# Tuning an antibody against a streptococcal NAD(P)-binding protein

The starting design is an antibody Fv whose heavy chain (HC) and light chain (LC) both rest against an NAD(P)-binding domain-containing protein from Streptococcus equinus. All structures and outcomes here come from computation, not measurement.

Target sequence: MANISIFGKGNMAQALKARYEEAGNTVTLIGHEADALLGEIVILAVPYPAVDDILSKYASALNGKIVVDITNPLDFNTLCQL

Starting design: VH: QVQLQQSGAELVKPGASVKLSCKASGYDIKWYYNQWVKQRPGQGLEWIGEIWPVIGEINYNQKFKGKATLTVDTSSSTAYMQLSSLTSEDSAVYYCANHPKKESYWGQGTTLTVSS VL: DVVMTQTPLSLPVSLGDQASISCRSSQSLQDNNGTNALHWYLQKPGQSPKLLIYKASNRASGVPDRFSGSGSGTDFTLKISRVEAEDLGVYFCSQDYGIVDTFGGGTKLEIK

Numbering is sequential along each chain. Antibody residues carry HC or LC, and unprefixed residues belong to the target.

HC E50 and LC D101 form salt bridges with K9, while HC Y33, HC E57 and LC I99 hydrogen-bond to it. HC W52 lies over F7, G8, I30 and G31, and HC W31 covers the helical residues D53, I54, K57 and Y58. Each design is compared with the baseline, the best so far.

## Design 1

What does HC W31L + LC N32Y + LC I99F do?

It is predicted to be very harmful and is dropped. No reliable pose emerges, so explanations are tentative. Leucine may cover the helix less fully than tryptophan, while the new rings may crowd E21 and the surface around G10.

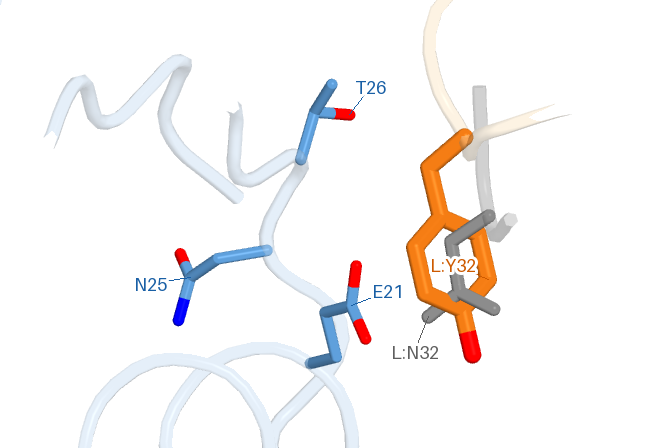
LC N32Y near E21, N25 and T26, with the old side chain gray, the new one orange and target residues blue. Here and below, any dashes link polar atoms that lie close in one sampled model; the text counts only contacts that most of the models share.

## Design 2

How does HC Y33R + HC E50K + LC D31A fare?

The prediction is severe harm, with no dependable pose, so the baseline stays. HC Y33 and HC E50 both meet K9, and positive charges there would probably repel it. LC D31 only grazes K17 and E21.

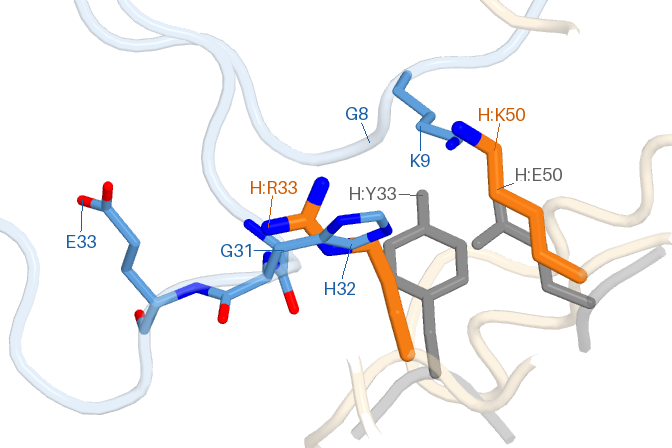
HC Y33R + HC E50K laid onto the baseline pose, near K9, H32 and E33.

## Design 3

What follows from HC I55W + HC E57Y + LC N32K?

This set is predicted to be strongly harmful and is discarded, its placement unresolved. Tryptophan may be too large where HC I55 meets V46 and A50, and tyrosine may forfeit HC E57's hydrogen bonds to the K9 and G10 backbone.

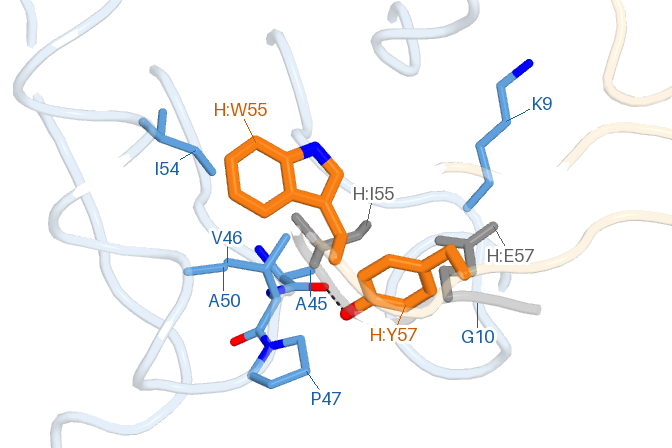
HC I55W + HC E57Y near K9, G10, V46 and A50.

## Design 4

Does HC Y33F + HC Q35T + HC E57G help or hurt?

It is predicted to be very harmful, and the baseline stands. No trustworthy pose shows why, but phenylalanine lacks tyrosine's hydroxyl and glycine has no side chain, so hydrogen bonds to the K9 loop are probably lost.

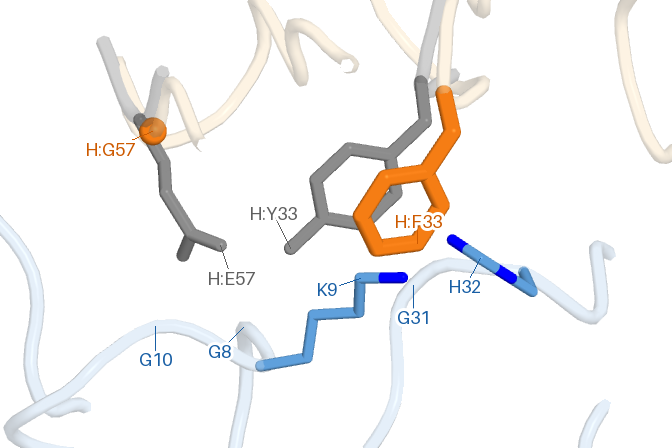
HC Y33F + HC E57G laid onto the baseline pose, near K9, G10 and H32.

## Design 5

What happens with HC Y33H + LC N33T + LC G98D?

Predicted to be severely harmful, these mutations are left behind. The binding geometry is uncertain. Histidine may fall short of the K9 backbone, and aspartate may not fit where LC G98 skirts K9 and Q14.

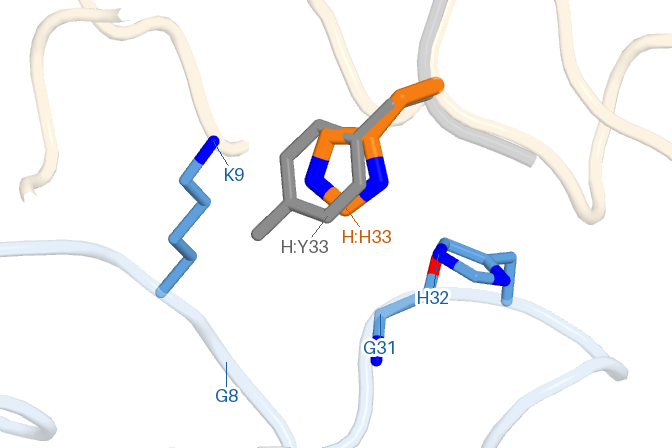
HC Y33H near G8, K9, G31 and H32.

## Design 6

How does HC K101N + LC A37Y + LC I99V compare with the baseline?

It is predicted to be helpful and becomes the baseline. Where alanine has no lasting contact, LC Y37 reaches E33, lying against it and forming a hydrogen bond. LC V99 keeps its backbone bond to K9 and contact with G10 and Q14, but lets go of N11. HC N101, like the lysine, only brushes the target, and LC N32 gains a bond to the N25 backbone. Tyrosine's reach is a plausible contributor, though no mutation is tested alone.

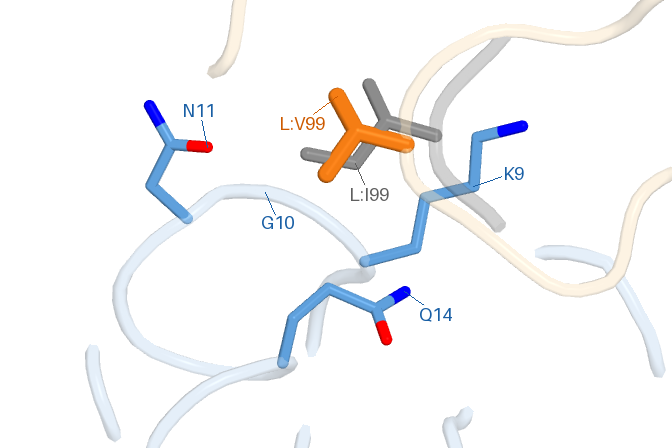
LC I99V near K9, G10, N11 and Q14.

## Design 7

What is the effect of HC Y33R + LC Y97S + LC D101S?

The combination is predicted to be very harmful and is not kept. No clear pose results, but serine removes LC D101's charge pairing with K9, and arginine probably adds repulsion where HC Y33 holds that lysine.

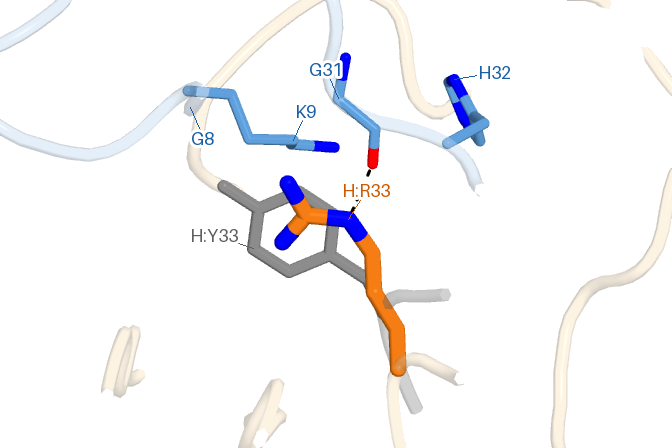
HC Y33R near G8, K9, G31 and H32.

## Design 8

Where does HC G56S + LC N32S + LC V100A lead?

These mutations are predicted to be helpful, and all carry forward. The shorter LC S32 trades asparagine's bonds to the E21 and N25 backbone for bonds to E21 and the V27 backbone. HC S56 and LC A100 come into faint contact with P47 and K9, respectively.

Elsewhere, LC Y97 gains hydrogen bonds to Q14 and K17, and LC G98 bonds to K9, suggesting that their loop settles better. This may outweigh losing HC K30's salt bridge with D53 and HC E50's packing against K9.

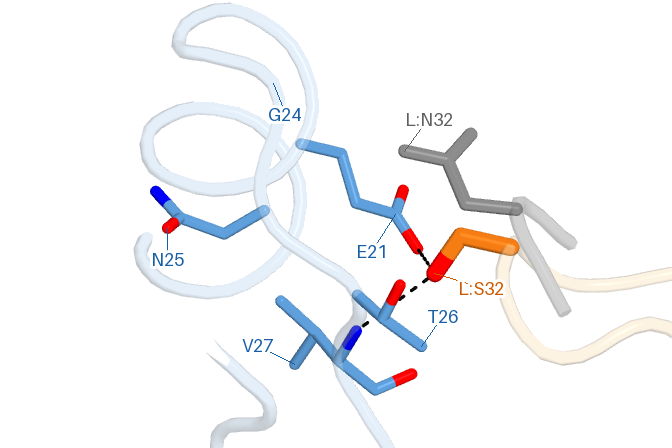
LC N32S near E21, N25, T26 and V27.

## Design 9

What comes of HC N34M + LC D31G + LC Y97L?

The set is predicted to be helpful, making it the new baseline. LC L97 retains the backbone bond to Q14 but loses tyrosine's bond to K17. Neither HC M34 nor LC G31 holds the target, and LC S32 eases off T26. HC K30 regains D53 and HC E57 settles against G8, yet the contacts do not clearly explain the gain.

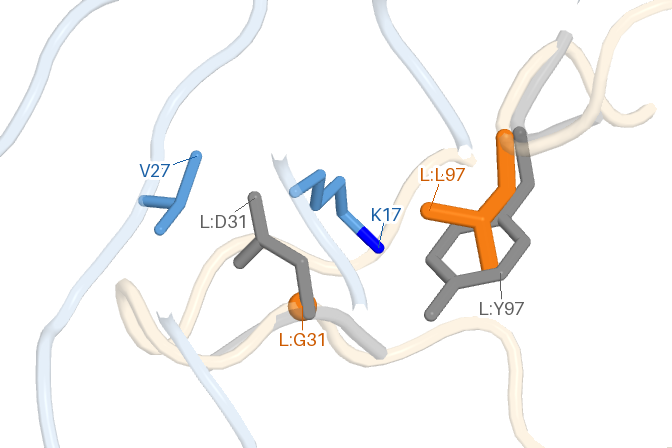
LC Y97L + LC D31G near K17 and V27.

## Design 10

Does HC E50N + HC N101Y + LC K55Y help or hurt?

A strongly harmful effect is predicted, so the baseline holds. With no reliable pose, one likely cause is losing the salt bridges from HC E50 to K9 and LC K55 to E33. Tyrosine may also disrupt the bond HC N101 now makes to D35.

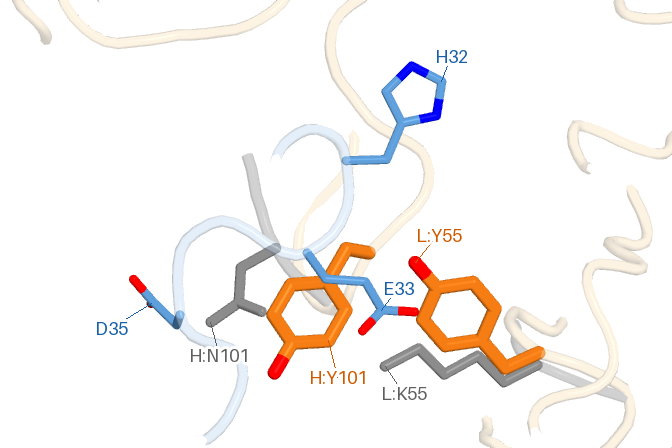
HC N101Y + LC K55Y laid onto the baseline pose, near H32, E33 and D35.

## Design 11

How does HC W31A + LC S32T + LC D101Y turn out?

It is predicted to be very harmful and is set aside, without a settled pose. Alanine presumably leaves the helix uncovered, tyrosine cannot form a salt bridge with K9, and threonine's added methyl group has an unknown effect near E21.

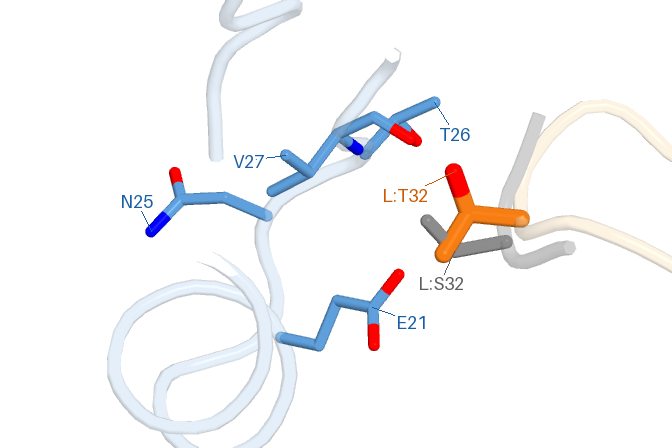
LC S32T laid onto the baseline pose, near E21, T26 and V27.

## Design 12

What does HC W31E + LC Y37N + LC A100W do?

These mutations are predicted to be severely harmful and are dropped. HC E31 forms a salt bridge with K57 but abandons D53, I54 and Y58, and HC K30 also loses D53. The shorter LC N37 hardly reaches E33, and LC W100 finds no stable partner. A new charge pair and some added packing elsewhere apparently cannot replace the aromatic contacts.

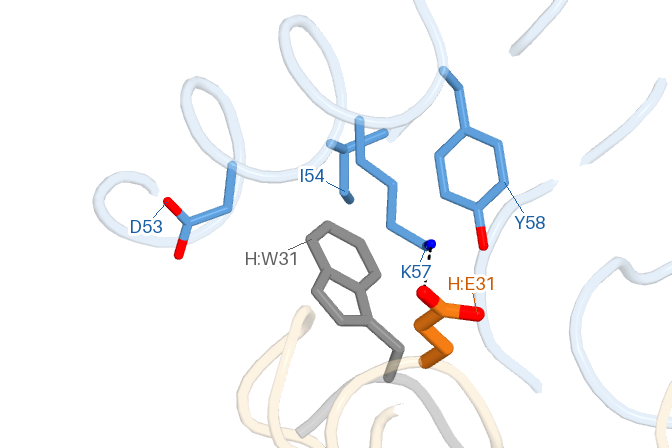
HC W31E near D53, I54, K57 and Y58.

## Design 13

How does HC Y33T + HC N101F + LC D101L fare?

Predicted to be very harmful, it leaves the baseline unchanged. Its placement is uncertain, but threonine is probably too short to bond to K9, while nonpolar residues replace polar partners of D35 and K9.

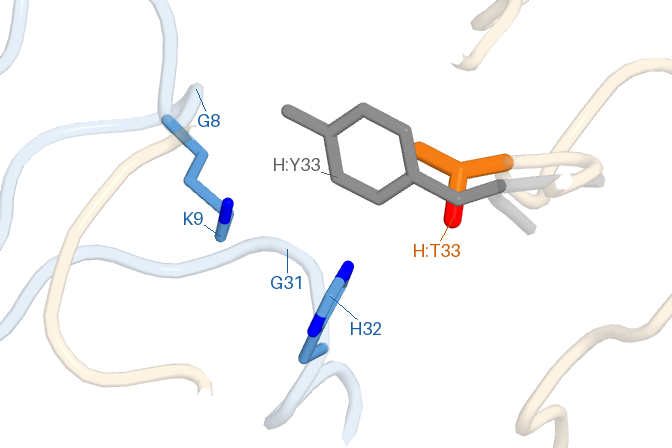
HC Y33T laid onto the baseline pose, near K9, G31 and H32.

## Design 14

What happens with LC N33S + LC G98D + LC V99Y?

The set is predicted to be strongly harmful and is discarded. LC S33 loses the hydrogen bond to T28, LC D98 the backbone bond to K9, and neighboring LC L97 its bond to Q14. LC Y99 keeps K9 and Q14 but leaves G10 and N11. Larger side chains may distort this closely fitted loop.

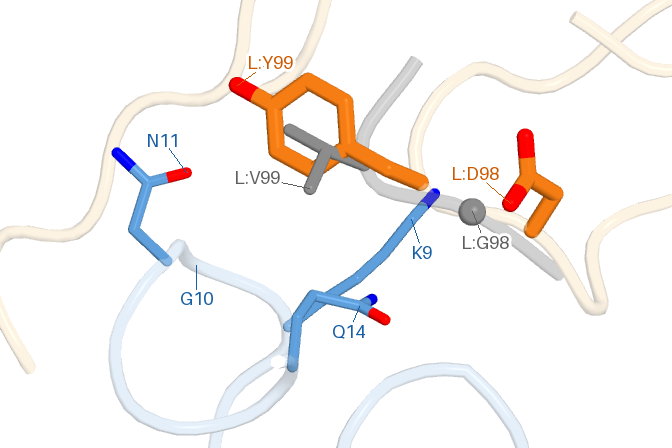
LC V99Y + LC G98D near K9, G10, N11 and Q14.

## Design 15

What follows from HC Y33N + HC E50D + LC G98Y?

It is predicted to be very harmful and is not adopted. HC D50 still pairs with K9 but loses its bond to H32. HC N33 retains only H32, LC Y98 gives up the backbone bond to K9, and HC W31 slips off I54 and Y58. Preserving charge seems insufficient when the surrounding fit changes.

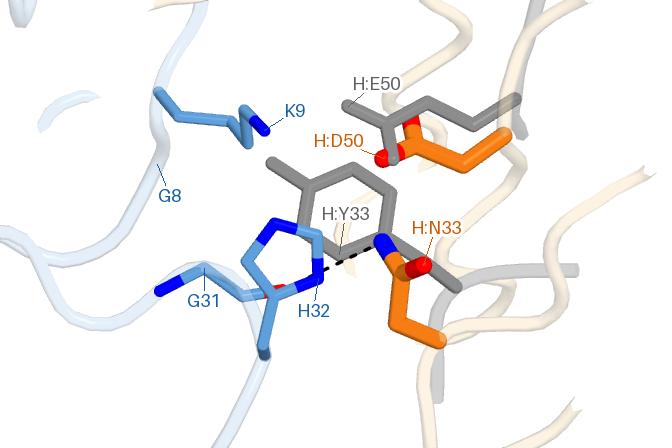
HC Y33N + HC E50D near G8, K9, G31 and H32.

## What this target wants

Design 9, which includes the mutations of designs 6 and 8, is the best overall. It is predicted to bind far better than the start, with moderate confidence in its modelled interface.

Final design: VH: QVQLQQSGAELVKPGASVKLSCKASGYDIKWYYMQWVKQRPGQGLEWIGEIWPVISEINYNQKFKGKATLTVDTSSSTAYMQLSSLTSEDSAVYYCANHPNKESYWGQGTTLTVSS VL: DVVMTQTPLSLPVSLGDQASISCRSSQSLQGSNGTNYLHWYLQKPGQSPKLLIYKASNRASGVPDRFSGSGSGTDFTLKISRVEAEDLGVYFCSQDLGVADTFGGGTKLEIK

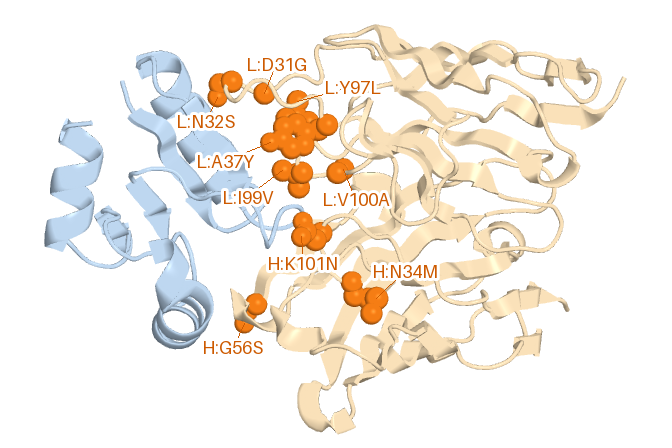
The final complex, with the target pale blue, the antibody pale orange and side chains that differ from the start as orange spheres.

Because mutations come in groups, preferences at single positions are inferences. The predictions favor surrounding K9 with acidic HC E50 and LC D101, while HC Y33 and HC E57 bond to its backbone and compact LC G98 and LC V99 fit alongside. They favor broad aromatic faces at HC W31, against the helix, and at HC W52, which is never varied.

Around this core, they favor hydrogen-bonding or oppositely charged partners: LC Y37 and LC K55 for E33, HC N101 for D35, LC S32 for E21 and LC N33 for T28. They disfavor positive charge or lost acids beside K9, replacing HC W31 or HC Y33, and added bulk at LC positions 98 and 99.